Replacements in a nanobody against the chloroplast ATP synthase epsilon chain

The surface this nanobody covers is mostly helical: a strip of leucines and isoleucine bordered by charged side chains, with a few loop and strand residues to one side. It belongs to the chloroplastic ATP synthase epsilon chain from Eustigmatophyceae. The structures and binding effects here may be plausible, but all are computed and none is measured.

Target: MLITTNILATNRTITNWKVKEAVLPTTTGELGILPNHSRLLTALDIGVLRIKAENNWVPIVVLDGIAEIKDNNLKIIVRQVEELSDIKIDIDQAKKELDETIENLAKSNKQNEKLLNTINLKRSLARFQALSFAQSNSN

Starting nanobody: QVQLQESGGGLVQPGGSLRLSCAASGSISSKNIVGWYRQAPGKQREPVAISISPSFIKYAEPVKGRFTISRDNAQNKVYLQMNSLKPEDTAVYYCWLVDLDAPENSWGQGTQVTVSS

Modelled complex:
């Protein structure tokens, strides 16, 4: 039994992706989706979408959006996606960028700086997590 | 806005130990980043220990192996266990909490740690 997954983003469209399982980065936490999941509409946070295709988990960084599961159809609509091939830095550089975004947030004084730096931190954390996940699974 | 209150600072001899505590006025969850910063006289505030999640923790190089950050989400507290203290660890220590959803970050008022003979 498979889930038909469609991902729409400003920079990418993925259609009719038949997958065994998905783990969504929702605003209230990670949500696992298996075949025959009940109907659900949820908000997505900036984070790592994980898709089990065949025997492999594929991490995808997503910016905020929404997801709907209905009748084994998973629709994901987000601002942007970054697949592993889109992430042109290695895990050590991703860790350095994460450290920089943490420091930038800690130094923030104005509310607009705090907002921007929080978004940057979420994105850099998601990129690091995606690379870490891929490294663990590729051996 | 979450209010943070540090405690547990004081005067200690080199090689000694202290446990800092930070009480939060609101809930702490696994979605919060928590940390400890310190500021020595005449220096800029610097990170000491950052818990990005319960299982993802970063320590500054000078404190690795000596300091341990932990959290108790049931009691809304963050701790810093400081062992093998050195005079160089003398500073005001600040608790830091990030709510990624608000977004917002909060600082405590600090607690003085003095390591001296």
């Amino acid at each position: 039994m498979l889930i038909t997954t469609n991902i729409l983003a400003t920079n990418r469209t993925i259609t009719n992706w038949k997958v065994k399982e998905a783990v969504l980065p929702t605003t209230t936490g990670e949500l696992g989706i298996l075949p025959n999941h009940s109907r659900l509409l949820t908000a997505l946070d900036i984070g790592v979408l994980r898709i089990k295709a065949e025997n492999n988990w594929v991490p995808i960084v997503v910016l905020d959006g929404i997801a709907e599961i209905k009748d084994n159809n998973l629709k994901i609509i987000v601002r942007q996606v970054e697949e592993l091939s889109d992430i042109k830095i290695d895990i050590d550089q991703a860790k350095k960028e994460l450290d920089e975004t943490i420091e930038n947030l800690a130094k923030s004084n104005k509310q607009n700086e705090k907002l921007l730096n929080t978004i940057n931190l979420k994105r850099s954390l998601a990129r690091f997590q995606a690379l870490s996940f891929a490294q663990s699974n590729s051996n | 806005q979450v209010q943070l209150q540090e405690s547990g600072g004081g005067l200690v001899q080199p090689g000694g130990s202290l446990r800092l505590s930070c009480a939060a006025s609101g809930s702490i969850s696994s979605k919060n980043i928590v940390g400890w910063y310190r500021q020595a006289p005449g220096k800029q505030r610097e990170p000491v220990a950052i818990s990005i999640s319960p299982s993802f923790i970063k320590y500054a190089e000078p404190v690795k192996g000596r300091f341990t950050i932990s959290r108790d989400n049931a009691q809304n507290k963050v701790y810093l266990q400081m062992n093998s203290l050195k005079p160089e660890d003398t500073a005001v220590y600040y608790c830091w909490l990030v709510d990624l959803d608000a977004p917002e970050n909060s600082w405590g008022q600090g607690t003085q740690v003095t390591v001296s003979s």

Numbering runs sequentially along each chain, with no antibody scheme. Replacements are always in the binder, and each variant is made from, and compared with, the best so far, the working design.

The first variant is Ala102Leu/Asn105Asp, both in CDR3. Ala102 has no steady contact, and Asn105 only grazes target Leu105 and Lys114. Honestly, it looks like a predicted improvement, and it becomes the working design. Asp105 packs against target Leu105 and forms a salt bridge with Lys114. Since the binder's Leu102 still has no steady partner, that charge pair is the likelier explanation.

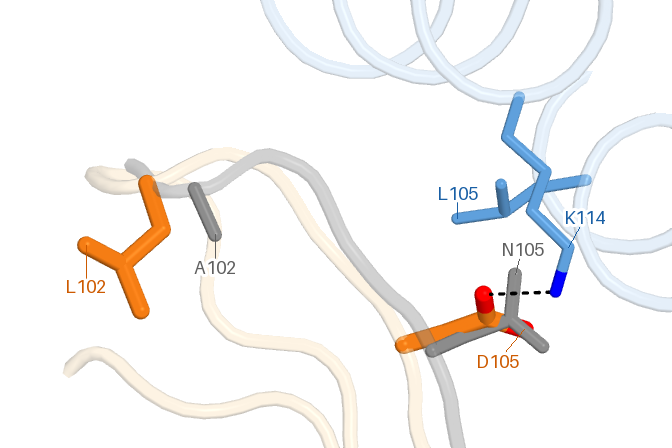
Asn105Asp and Ala102Leu with target Leu105 and Lys114; old side chains are gray, new ones orange and target residues blue. The close-ups each come from a single predicted structure, whose polar contacts are dashed; a bond that most other predictions lack is treated as absent in the text.

Val98Ala/Asp101Glu changes a CDR3 valine resting on target Leu105 and an aspartate close to the like-charged target Asp45. Predicted affinity stands below that of the working design. Ala98 hardly reaches Leu105, and Glu101 only brushes target Thr27 and Lys122. The lost hydrophobic packing probably matters, despite new contacts from binder Ile50 and Ile52.

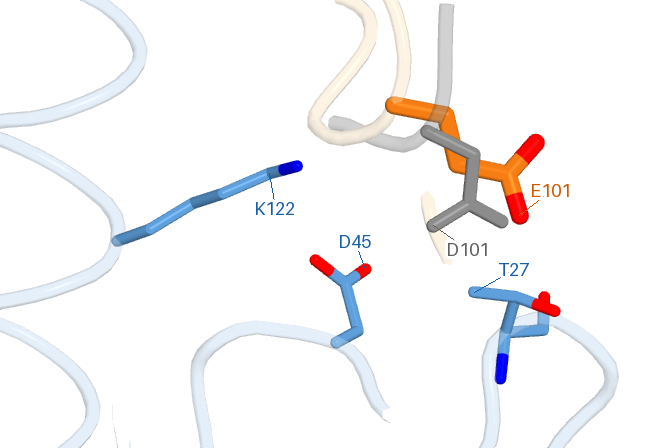
Asp101Glu with target Thr27, Asp45 and Lys122.

Next is Ile52Val/Leu100Tyr/Asp101Glu/Asp105Glu. Ile52, in CDR2, sits on target Ile102, while Leu100 packs against target Leu121 and Lys122 and makes a backbone hydrogen bond to the latter. The aspartates lie by target Asp45 and Lys114, respectively. Our model suggests that this set greatly hinders recognition. No reliable binding mode emerges, so contacts cannot single out a cause.

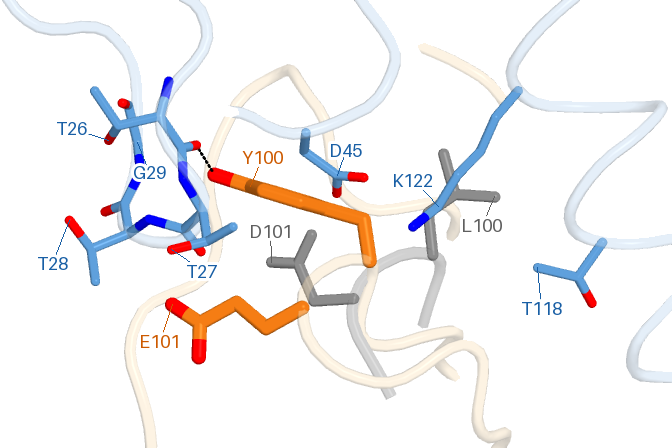
Leu100Tyr and Asp101Glu with target Thr27, Asp45, Thr118 and Lys122.

In Lys31Asn/Trp96Phe, the CDR1 lysine skims target Thr28 and Gly29, and the CDR3 tryptophan spans target Ile102, Leu105 and Ala106. If tested, it is expected to come out far behind the working design. Its placement is uncertain. A smaller ring may cover that hydrophobic patch poorly, though Asn31 could contribute.

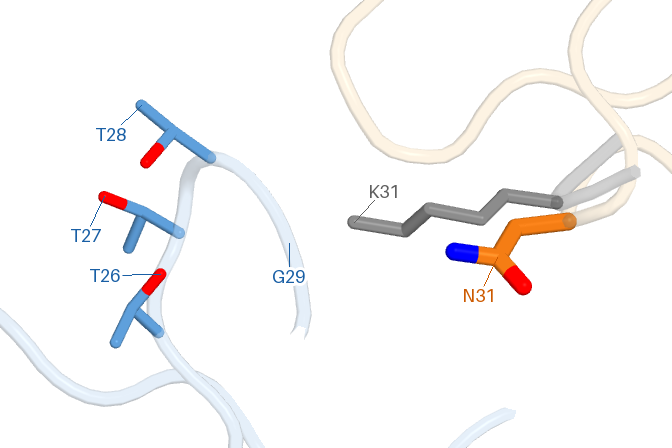
An overlay of Lys31Asn with target Thr26, Thr27, Thr28 and Gly29.

Ile52Phe/Asp105Tyr puts aromatic rings in place of the contact with target Ile102 and the bridge to target Lys114. On a quick pass, the prediction is that it badly hurts binding. The complex is poorly defined, with crowding and the missing charge both possible causes.

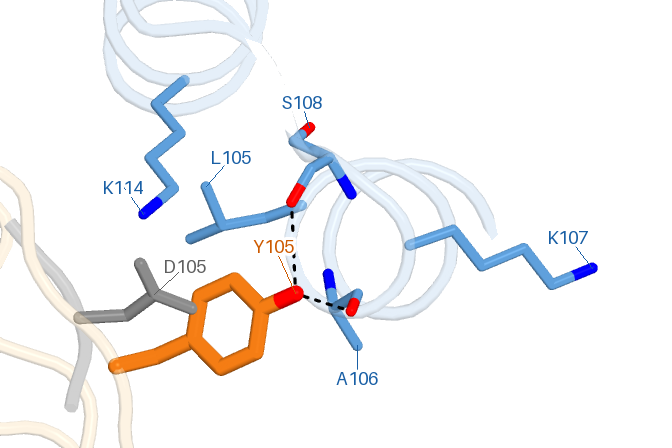
Asp105Tyr with target Leu105, Ala106 and Lys114.

Ile52Leu/Lys58Leu/Val98Tyr/Leu100Gly alters the contacts with target Ile102, Leu105, Leu121 and Lys122, plus the salt bridge from CDR2 Lys58 to target Asp99. Frankly, the modelled mutant looks like a big step backward. It has no dependable pose. Leucine cannot pair with an acid and glycine has no side chain to pack, so several losses may add up.

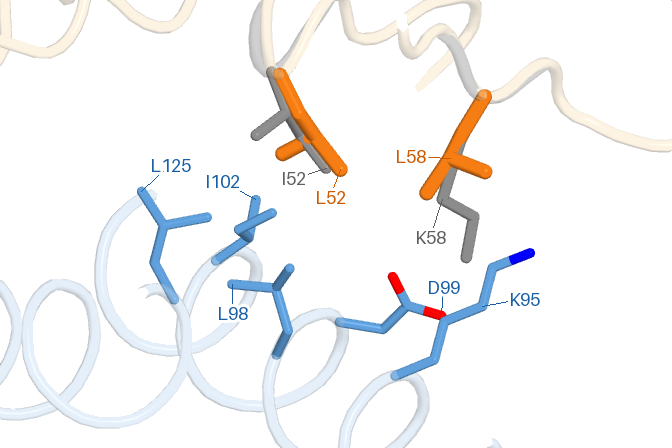
An overlay of Ile52Leu and Lys58Leu with target Leu98, Asp99 and Ile102.

Pro103Arg/Asp105Leu replaces a CDR3 proline lying on target Leu115 and Thr118, and the aspartate paired with target Lys114. Computed affinity falls far below the working design's, with no convincing docking. Adding positive charge and removing negative charge plausibly suits this lysine-bearing helix poorly.

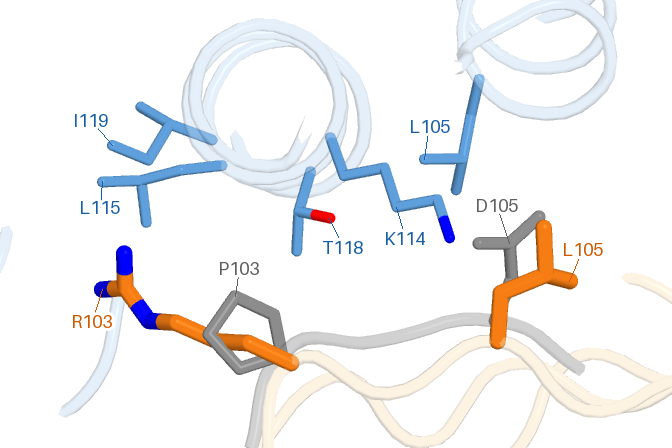
Pro103Arg and Asp105Leu with target Leu105, Lys114, Leu115 and Thr118.

Ile52Thr/Leu100Gln makes polar two residues that pack on target Ile102 and on Leu121 and Lys122, respectively. The model suggests much poorer recognition. The nanobody sits differently: Thr52 meets target Leu121, Lys122 and Leu125, while Gln100 packs on target Leu115 and Thr118 and makes a backbone hydrogen bond to Gln111. The two hydrophobic side chains may have helped hold the original orientation.

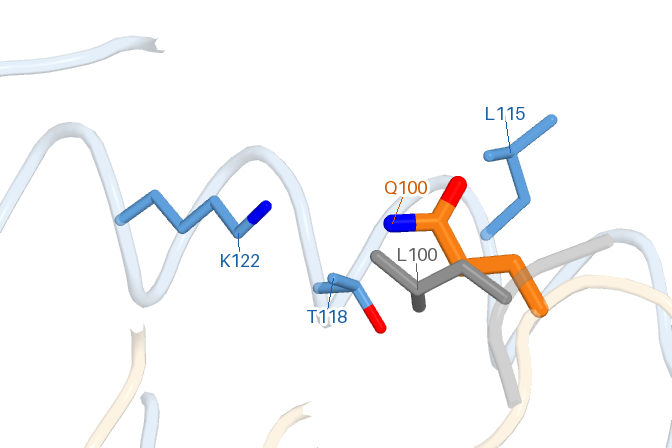
An overlay of Leu100Gln with target Leu115, Thr118 and Lys122.

Leu100Arg/Asp105Glu changes the leucine against target Leu121 and Lys122 and lengthens the acid facing target Lys114. In a test, we would expect it to trail the working design by a long way. No trustworthy arrangement is found. Repulsion between Arg100 and target Lys122 is a reasonable guess, but the glutamate is not cleared.

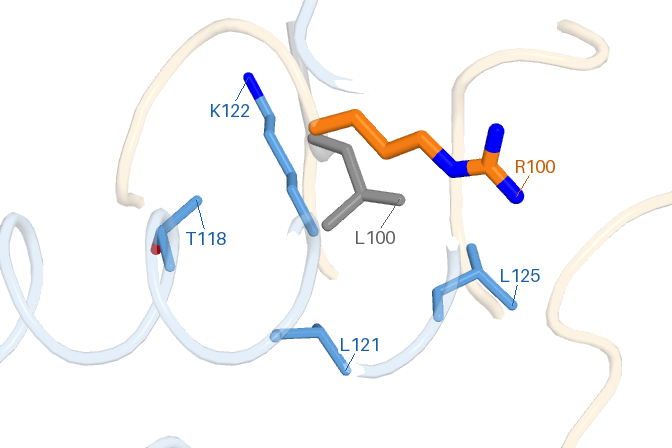
Leu100Arg with target Thr118, Leu121, Lys122 and Leu125.

Ile50Val/Val98Tyr/Leu100Val/Asp105Gly takes in CDR2 Ile50, which grazes target Ile102, and the CDR3 contacts with target Leu105, Lys114, Leu121 and Lys122. At a glance, the calculation says it hurts binding. Tyr98 gains hydrogen bonds to target Thr118 and the Lys114 backbone, but Val100 lacks the backbone bond to Lys122 and Gly105 has no salt bridge. Among other shifts, binder Trp96 comes off target Ile102. The new bonds apparently do not cover these losses.

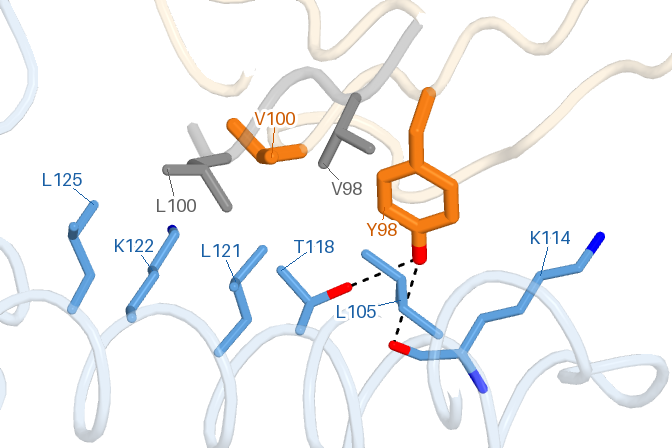
Leu100Val and Val98Tyr with target Leu105, Lys114, Thr118 and Lys122.

Lys58Arg/Pro103Asp swaps the base paired with target Asp99 and the proline on target Leu115 and Thr118. This mutant looks like an improvement in the prediction and becomes the working design. Arg58 keeps the bridge, Asp103 stays on Thr118 and adds a bridge to target Lys122, and binder Ile52 picks up target Leu98. The extra charge pair is an appealing explanation, though neither replacement is tried alone.

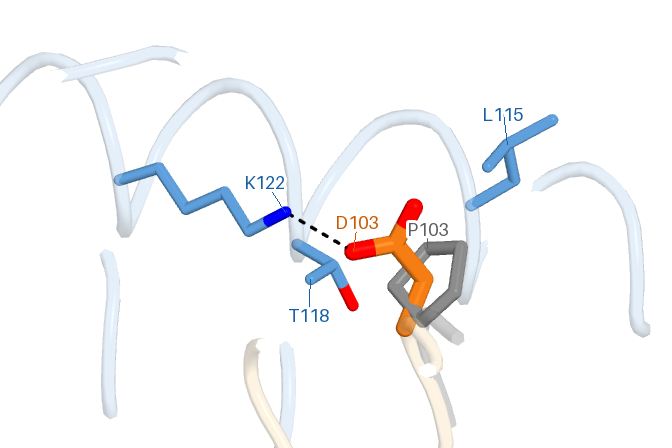
Pro103Asp with target Leu115, Thr118 and Lys122.

Lys31Arg/Asp105Thr changes a lysine now brushing target Thr27 and Gly29, and the aspartate on target Leu105 and Lys114. Predicted affinity stands about level with the working design, which is kept. Arg31 just reaches target Asp45, and Thr105 packs on Leu105 without the salt bridge. That bridge seems dispensable here, unless the arginine compensates.

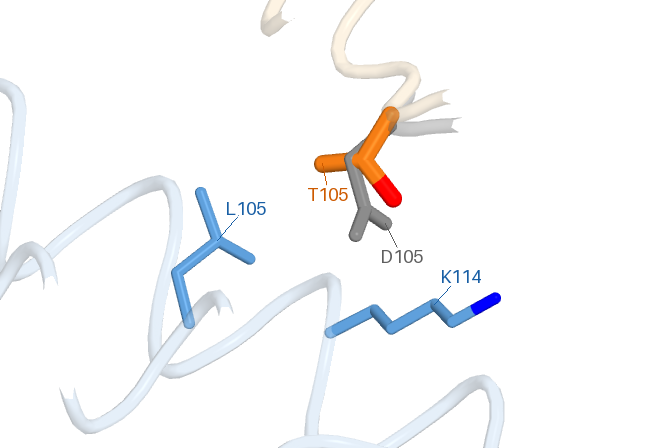
Asp105Thr with target Leu105 and Lys114.

Lys31Arg/Phe56Val/Trp96Leu/Asp103Leu pairs the same CDR1 change with replacing Phe56, on target Leu98 and Phe128, Trp96, on the patch around target Leu105, and Asp103, bridged to target Lys122. Our model suggests severely hindered recognition, and the binder has no clear position. Shrinking both aromatics probably strips away too much hydrophobic contact, although the lost acid may count too.

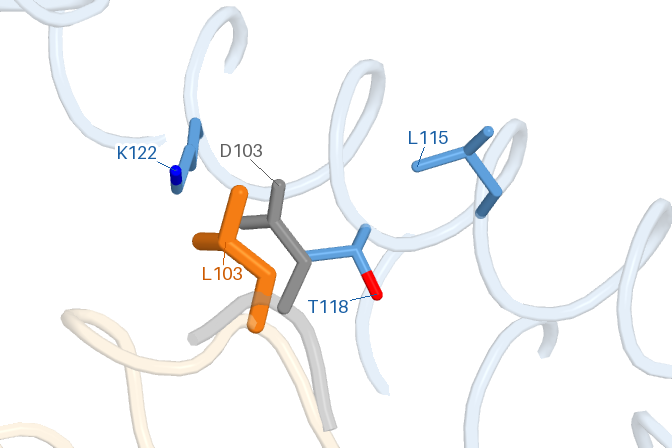
An overlay of Asp103Leu with target Leu115, Thr118 and Lys122.

Leu100Met/Asp103Ile replaces two residues that meet target Lys122, one through packing and its backbone, the other by charge. If tested, it is predicted to finish about level, so the working design stays. Met100 packs on target Thr118, Leu121 and Lys122. Ile103 packs on target Lys114, Leu115 and Thr118, with a backbone hydrogen bond to Gln111. Broader packing seems to offset the lost bonds to Lys122.

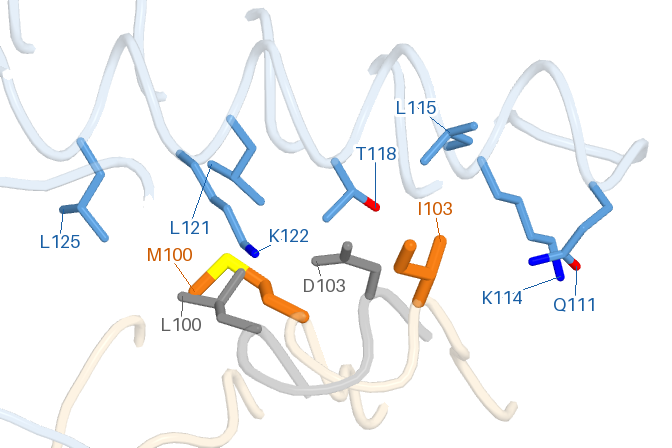
Leu100Met and Asp103Ile with target Gln111, Leu115, Thr118 and Lys122.

Ile52Leu/Asp105Asn reshapes the side chain on target Leu98 and Ile102 and neutralizes the partner of target Lys114. The quick computed verdict is that it hurts binding. Leu52 keeps both neighbors, and Asn105 packs on target Leu105 without the bridge. Since the earlier Thr105 variant held level without that bridge, side-chain shape may matter, but the contacts do not settle it.

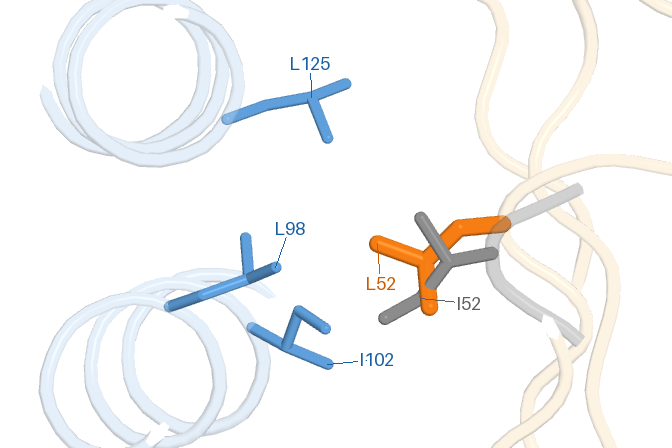
Ile52Leu with target Leu98, Ile102 and Leu125.

Lys31Arg/Asn32Thr/Asp101Gly/Asp105Thr changes the lysine grazing target Thr27 and Gly29, a CDR1 asparagine with no steady contact, and the aspartates by target Asp45 and Lys114. Honestly, the modelled mutant looks like a step forward, and it becomes the working design. Arg31 bridges to target Asp45, despite lying near the like-charged Lys122. Thr32 has no steady contact, Gly101 skims target Thr27, Thr105 stays on target Leu105, and binder Ile52 gains target Leu125. Lys31Arg/Asp105Thr alone was neutral, so the other two replacements make the difference. Most likely, removing Asp101 relieves repulsion and lets the arginine pair with Asp45.

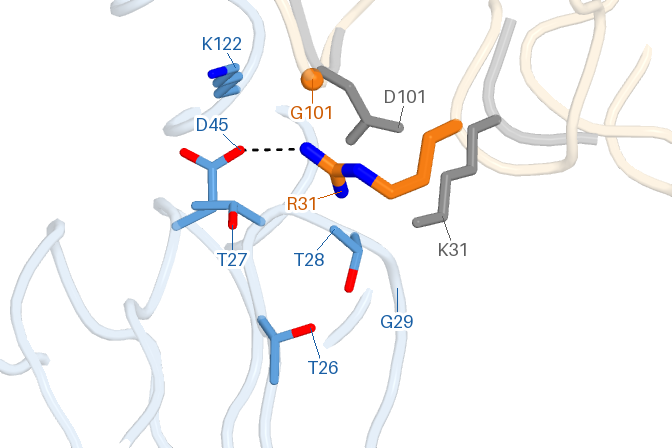
Lys31Arg and Asp101Gly with target Thr27, Asp45 and Lys122.

That variant is the overall best, predicted to bind far better than the start through a confidently modelled interface. It carries Lys31Arg/Asn32Thr/Lys58Arg/Asp101Gly/Ala102Leu/Pro103Asp/Asn105Thr.

Final nanobody: QVQLQESGGGLVQPGGSLRLSCAASGSISSRTIVGWYRQAPGKQREPVAISISPSFIRYAEPVKGRFTISRDNAQNKVYLQMNSLKPEDTAVYYCWLVDLGLDETSWGQGTQVTVSS

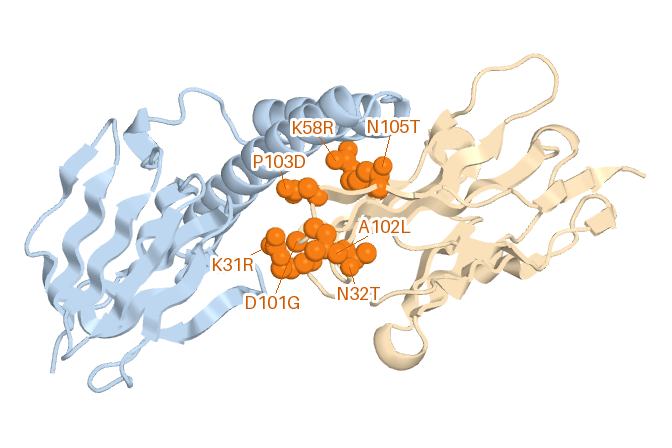
The final complex, target pale blue and binder pale orange, with side chains that differ from the start as orange spheres.

For this target, the predictions favor a hydrophobic center. That means binder Ile52 and Phe56 over target Leu98, Ile102, Leu125 and Phe128, and binder Trp96 and Val98 around target Leu105, with support from Ile33 and framework Tyr37 and Trp107. Position 100 suits leucine, or methionine alongside Ile103. At the rim they favor matched charges: Arg31 for target Asp45, a base at 58 for target Asp99, and Asp103 for target Lys122. Aspartate or threonine serves at 105, and position 101 seems better without an acid.

Because the replacements came in groups, the cautions are inferences. The predictions argue against shrinking the aromatics, replacing Ile52, putting polar residues at 100 or bulky ones at 105, and pointing CDR3 arginines at the target's lysines.